# Replacements in a nanobody against ribosome silencing factor

The target is ribosome silencing factor from Desulfurella.

Target sequence: MNEILNILCEKKIENIKIIDMRRIQVLFDYFIIGTSNSLNQSLACIDELDKLNAINHVESDDKGDWILIDTGSTIVHLFSESKRKEIDLEYLWKDMPIETFKCK

Starting nanobody, numbered sequentially like the target: QVKLEESGGGLVQAGRSLRLSCAASEHLSSSYTVGWFRQAPGKERESVAVIIVRFNGISYADSVKGRFTISRDNAKKTLYLQMNSLKPEDTAVYYCAALRIFSDDGWSWGQGTQVTVSS

Computed backbone of the complex, before any changes:
Amino acid sequence: MNEILNILCEKKIENIKIIDMRRIQVLFDYFIIGTSNSLNQSLACIDELDKLNAINHVESDDKGDWILIDTGSTIVHLFSESKRKEIDLEYLWKDMPIETFKCK
Amino acid sequence: QVKLEESGGGLVQAGRSLRLSCAASEHLSSSYTVGWFRQAPGKERESVAVIIVRFNGISYADSVKGRFTISRDNAKKTLYLQMNSLKPEDTAVYYCAALRIFSDDGWSWGQGTQVTVSS
Repeated sequence: MNEILNILCEKKIENIKIIDMRRIQVLFDYFIIGTSNSLNQSLACIDELDKLNAINHVESDDKGDWILIDTGSTIVHLFSESKRKEIDLEYLWKDMPIETFKCK
Repeated sequence: QVKLEESGGGLVQAGRSLRLSCAASEHLSSSYTVGWFRQAPGKERESVAVIIVRFNGISYADSVKGRFTISRDNAKKTLYLQMNSLKPEDTAVYYCAALRIFSDDGWSWGQGTQVTVSS
């Protein structure tokens, strides 16, 4: 997970939240939610994660406003700012432990 | 976009049970997160029980754990909420909601069904 967070920070992904999903006994441990300001920024994150051989699979909507990166134990959601507000996964999972990750 | 219709609400005495149903216009496949939410007068809407279908993960609000059970019948396109040992604080409008991953339309909501628990 730390390698994923480092890549997101290096690529300037904003407002990174970590949602601890371990309470509900799914096959993964964490969601990471982040704001991407462009498709190119998101693709740069995917390229770096792929170099680590960390990606099981990637899915997205047609416009790249919502991208899911499955790394196994961690599921990364990259959103545009507007799509992030519309979907509001943080509200959906507000009863789970949520941490703001500060880059630096 | 999926259409959702709740039923099964009503007036019930504390300690009794109700079962809510939510009929969906399509199968709630692995691309969905689905659940029950509620809103009491003067309070914000809160999640009650949620299923991440892709991972078969189920989450309950702490206030309903052990009393409420969420379930699905895929053949009938129906989501259920079994509500046991009801308390007056469970009084609220209950909503069924679904989010298809990557949907342009975001969340789909039902119209809500009133549950009133009297002492």

All structures and binding effects described here are computed rather than measured.

## Candidate 1: Val50Phe + Leu99Tyr + Phe102Thr

Where these replacements are made, the starting binder's predicted affinity slips. Originally, Val50 in CDR2 rests against target Leu92 and Trp93. In CDR3, Leu99 meets target Trp66 and Ile87, while Phe102 covers Glu59, Ser60, Asp61, Trp66 and Leu68. The candidate cannot be placed reliably, so crowding by the new rings and lost coverage from the small threonine are only possible explanations.

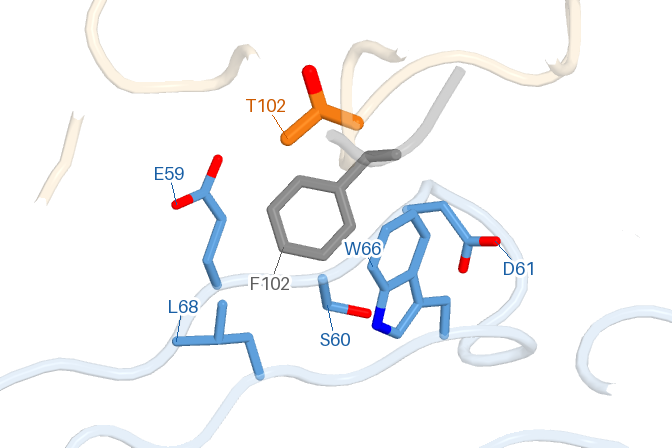
Phe102Thr beside target Glu59, Trp66 and Leu68, with the old side chain gray, the new one orange and the target's residues blue. Each close-up shows one of several predicted models, with close polar atoms joined by dashes; the text follows the consensus of the predictions, so the two can differ.

## Candidate 2: Asn56Gly + Ile101Leu

This candidate outperforms the starting design in predicted binding, and both replacements are kept. Position 56 in CDR2 has no lasting target contact either way. In CDR3, Ile101 reaches only target Trp66, whereas leucine, branching farther from the backbone, also reaches Leu68. Binder Phe55 gains a backbone hydrogen bond with target Leu27, perhaps helped by the neighbouring glycine's flexibility.

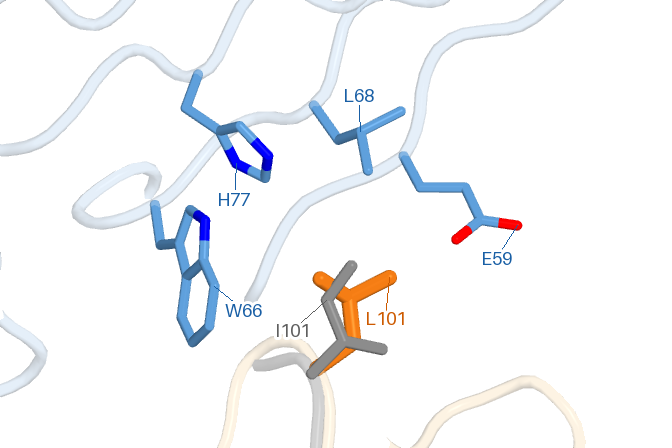
Ile101Leu beside target Trp66 and Leu68.

## Candidate 3: Ile52Val + Leu101Arg

Relative to the best design so far, this pair greatly weakens the predicted association. Valine shortens a CDR2 side chain that lay against target Phe31 and Trp93, and arginine brings charge to the nonpolar patch at target Trp66 and Leu68. Either could be costly, but no dependable bound structure emerges.

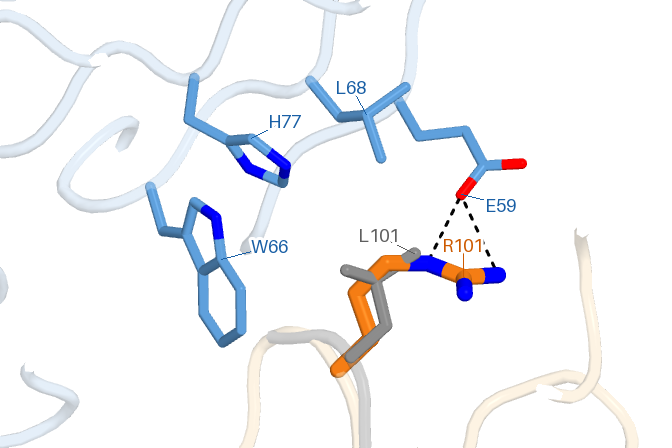
Leu101Arg near target Glu59, Trp66 and Leu68.

## Candidate 4: Ile52Met + Phe55Trp

With these CDR2 replacements, predicted affinity climbs sharply, making this the best design so far. Flexible Met52 retains target Phe31 and Trp93 and adds Val26 and Phe28. Trp55 keeps the backbone bond with target Leu27 and the contacts with Phe28 and Ile75, while its larger ring extends to Phe31 and Leu68. Together they probably fill this hydrophobic surface more completely.

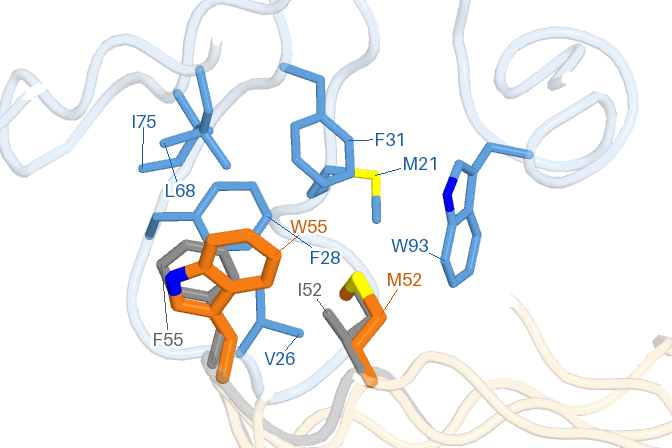
Ile52Met and Phe55Trp among target Val26, Phe28, Phe31, Leu68, Ile75 and Trp93.

## Candidate 5: Ile58Trp + Phe102Tyr

This binder is predicted to underperform the best design so far by a wide margin. Position 58 in CDR2 only grazes the target with either side chain. Tyr102 gains hydrogen bonds to target Glu59 and the Asp61 backbone, but both it and binder Leu101 lose target Leu68. The new bonds may not repay the lost nonpolar contact.

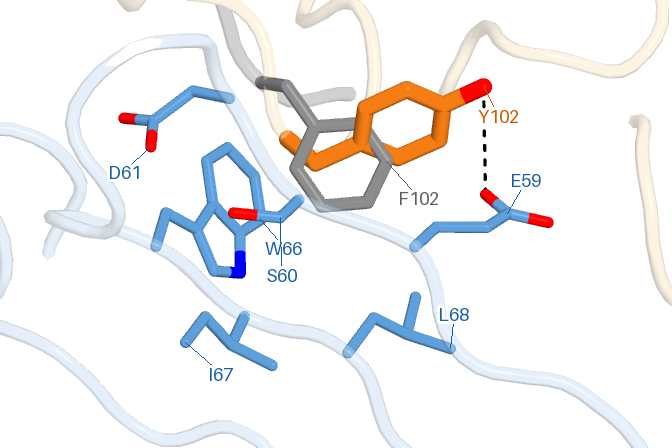
Phe102Tyr beside target Glu59, Asp61, Trp66 and Leu68.

## Candidate 6: Arg100Ser + Phe102Tyr

These CDR3 replacements greatly weaken the modelled association. Position 100 merely brushes target Trp66 before and after. Tyr102 hydrogen-bonds to target Glu59 but gives up phenylalanine's broad packing, suggesting that the hydroxyl favors a different seating of the loop.

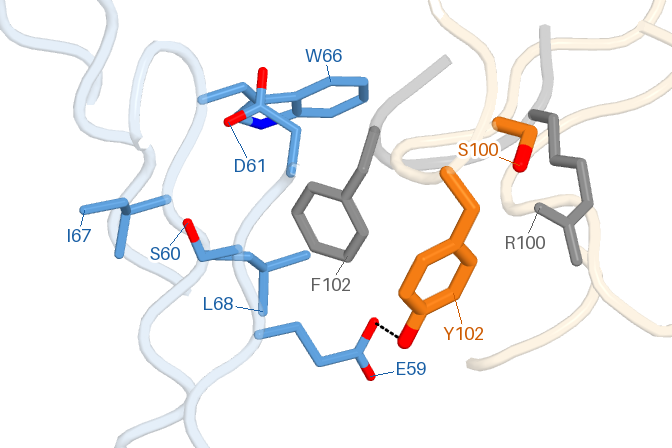
Arg100Ser and Phe102Tyr, with target Glu59, Trp66 and Leu68.

## Candidate 7: Leu101Gln + Asp105Lys

Where this CDR3 pair is introduced, predicted affinity falls steeply. Gln101 keeps target Trp66 but loses Leu68, a poor partner for a polar amide. Position 105 stays marginal despite offering a positive charge near target Glu86. Binder Trp55 also loses its backbone bond with target Leu27.

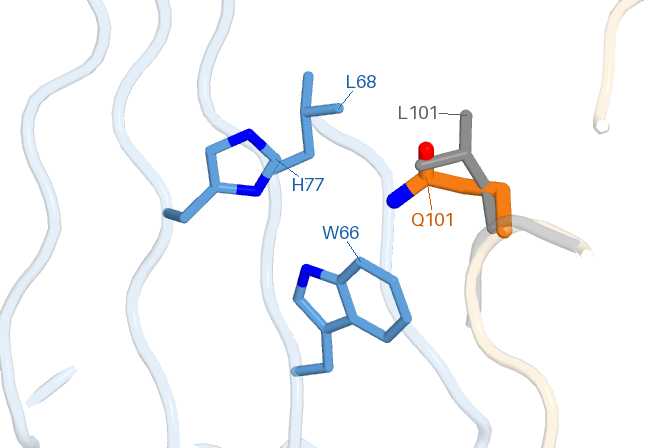
Leu101Gln beside target Trp66 and Leu68.

## Candidate 8: Leu99Ala + Phe102Tyr

This candidate trails the best design so far badly in predicted binding. Alanine removes most of the side chain that met target Trp66 and Ile87, and tyrosine again adds a hydroxyl at 102. The binding arrangement is too uncertain to show which matters.

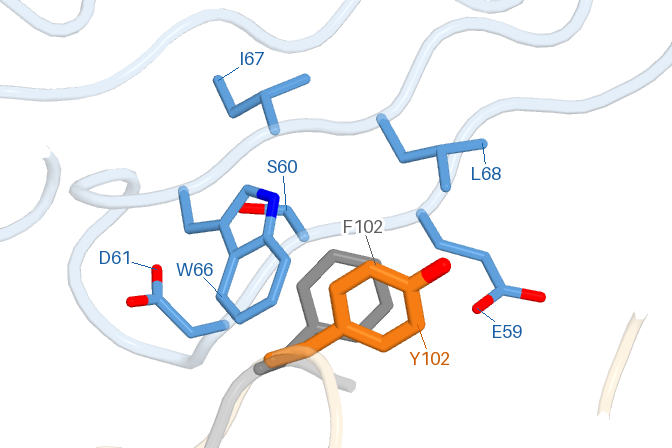
Phe102Tyr near target Glu59, Asp61 and Trp66.

## Candidate 9: Met52Leu + Phe102Leu + Asp104Ser

These replacements strengthen the predicted association, and all are carried forward. Leu52 keeps only target Trp93 from methionine's contacts. Leu102 still covers target Glu59 through Asp61 and Trp66, trading Leu68 for Ile67. Ser104 in CDR3 preserves a backbone hydrogen bond to target Lys83 while shedding a negative charge, which may ease repulsion from target Asp61 and Asp62. Binder Ser103 and Gly106 lose hydrogen bonds, however, so contacts alone do not explain the gain.

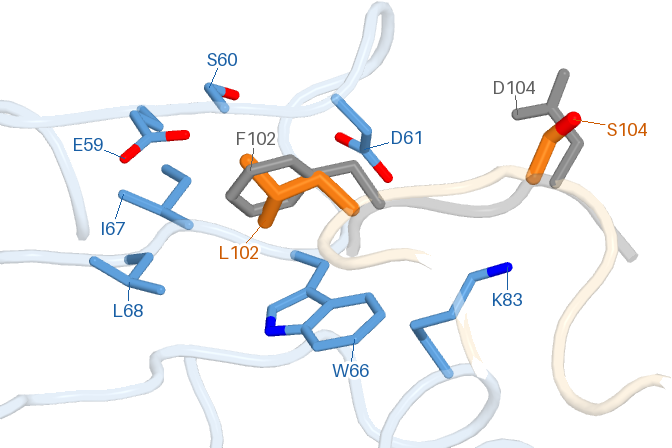
Phe102Leu and Asp104Ser near target Asp61, Trp66, Ile67 and Lys83.

## Candidate 10: Trp55Phe + Leu101Ile

Where these starting residues return, predicted affinity drops sharply. Phe55 keeps the backbone bond with target Leu27 but no longer reaches Phe31 or Leu68, and Ile101 only skims target Trp66 and Leu68. Both remain hydrophobic, so size and shape are the likely issue.

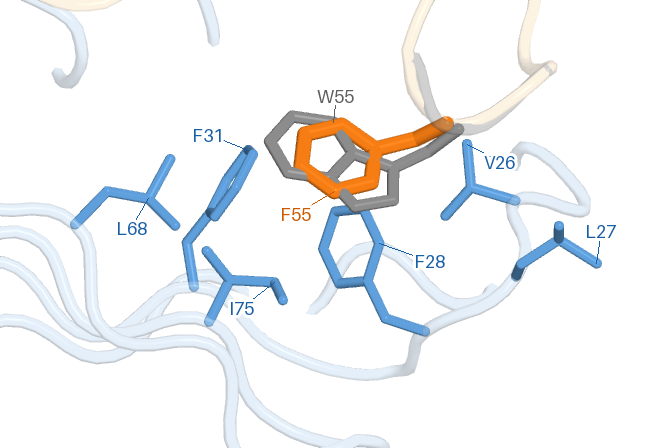
Trp55Phe beside target Phe28, Phe31, Leu68 and Ile75.

## Candidate 11: Leu52Met + Gly57Ser

This binder falls far short of the best design so far in modelled binding. Met52 regains target Phe31, and Ser57 in CDR2 meets Ile24 where glycine grazed Gln25 and Val26. Yet binder Trp55 loses its backbone bond with target Leu27. Since methionine served in candidate 4, a loop reshaped by serine is plausible, though unproven.

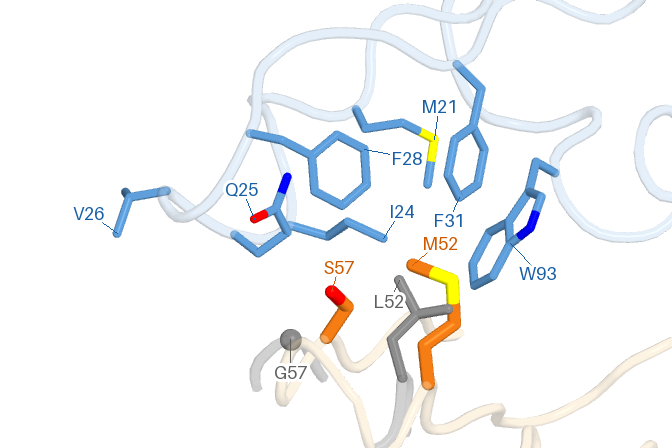
Leu52Met and Gly57Ser near target Ile24, Phe31 and Trp93.

## Candidate 12: Leu99Phe + Gly106Asn

This CDR3 pair greatly weakens the computed association. Phe99 adds target Leu89 to Trp66 and Ile87, and Asn106 rests against Glu86, which glycine only brushed. Meanwhile, binder Leu102 takes over target Leu68 from Leu101. The extra bulk may displace the loop, but the contacts offer no clear explanation.

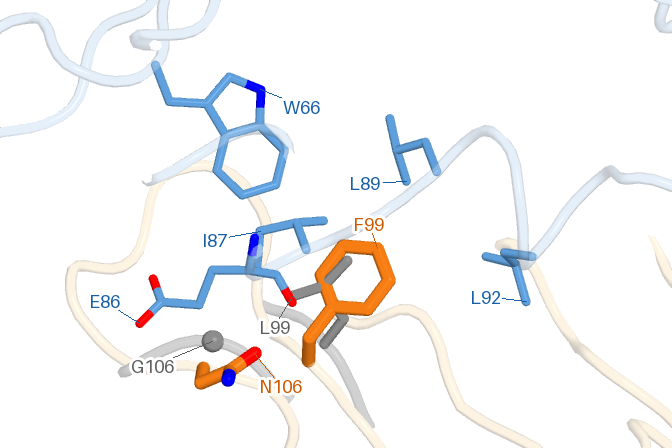
Leu99Phe and Gly106Asn beside target Trp66, Glu86, Ile87 and Leu89.

## Candidate 13: Val53Pro + Gly56Asp

With these CDR2 replacements, predicted affinity plunges. Position 53 has no persistent target contact either way, and Asp56 loses glycine's faint contact with target Gln25. Both replacements restrict backbone geometry, which may explain why binder Trp55 loses its bond with target Leu27.

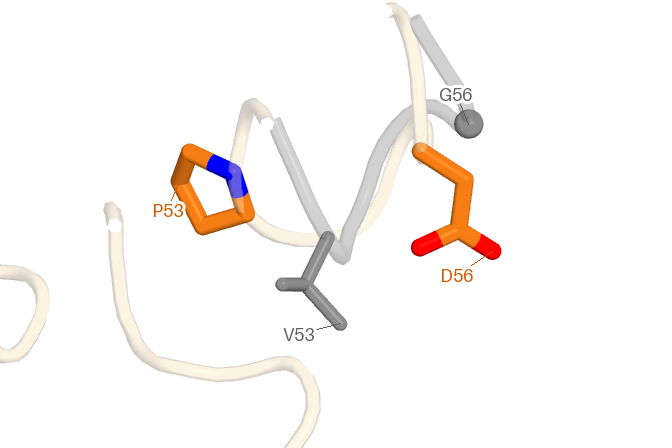
Val53Pro and Gly56Asp, with no target residue close enough to be drawn.

## Candidate 14: Ile58Tyr + Leu99Ile

This candidate underperforms the best design so far in predicted binding. Tyr58, like isoleucine, only grazes target Ile24, and Ile99 meets target Trp66 and Ile87 just as leucine does. The unchanged contacts leave the decline unexplained.

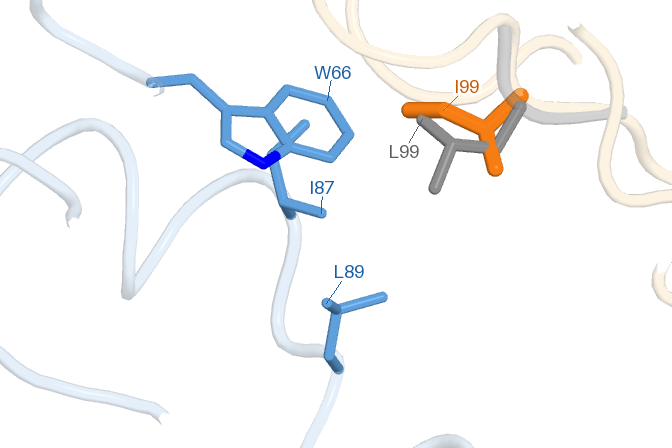
Leu99Ile beside target Trp66 and Ile87.

## Candidate 15: Leu102Glu + Gly106Arg

These replacements severely weaken the predicted association. Glutamate puts negative charge where leucine lay against target Glu59 and Asp61, and arginine adds bulk near target Glu86 and Ile87. Repulsion and crowding are plausible, but there is no trustworthy bound structure to confirm them.

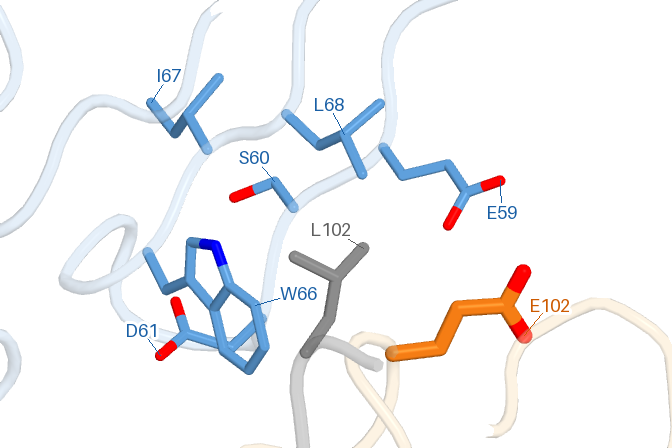
Leu102Glu near target Glu59, Asp61 and Trp66.

## Candidate 16: Trp55Phe + Ser104Asp

Where this pair is introduced, predicted affinity falls a long way. Phe55 picks up target Val26 but loses Phe31, Leu68 and the backbone bond with Leu27. Asp104 loses the hydrogen bond to target Lys83 and sits near Asp61 and Asp62, where like charges probably repel.

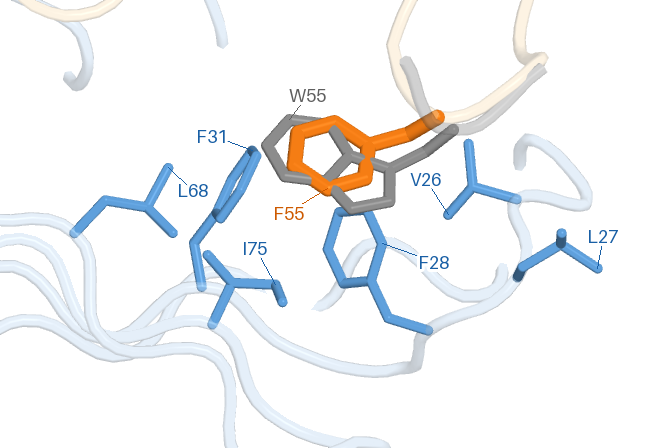
Trp55Phe beside target Leu27, Phe28, Phe31 and Leu68.

## The final design

Candidate 9 is the overall best, with a confidently modelled interface and far stronger predicted binding than the start. It carries Ile52Leu + Phe55Trp + Asn56Gly + Ile101Leu + Phe102Leu + Asp104Ser.

Final sequence: QVKLEESGGGLVQAGRSLRLSCAASEHLSSSYTVGWFRQAPGKERESVAVILVRWGGISYADSVKGRFTISRDNAKKTLYLQMNSLKPEDTAVYYCAALRLLSSDGWSWGQGTQVTVSS

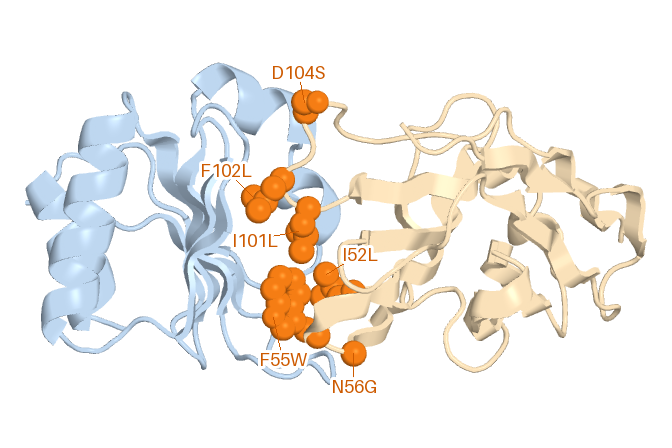
The final complex, with the target pale blue, the binder pale orange and side chains that differ from the start as orange spheres.

## What this target wants from a binder

Every candidate combines replacements, so individual preferences are inferences. In CDR2, the predictions favor tryptophan at 55, spanning target Phe28, Phe31, Leu68 and Ile75 while its backbone bonds with Leu27. They also favor glycines at 56 and 57, and leucine or methionine at 52 against target Trp93.

In CDR3, they favor leucines at 99, 101 and 102 around target Trp66, and a small, neutral serine at 104 near target Lys83. Binder Phe37, Val50 and Trp107, unchanged from the start, cover target Leu92 and Trp93, while binder Arg54 forms a salt bridge with target Glu59.

The predictions argue against polar or charged side chains at 101, tyrosine or glutamate at 102, added bulk at 58, 99 or 106, and changes that restrict the backbone around 55.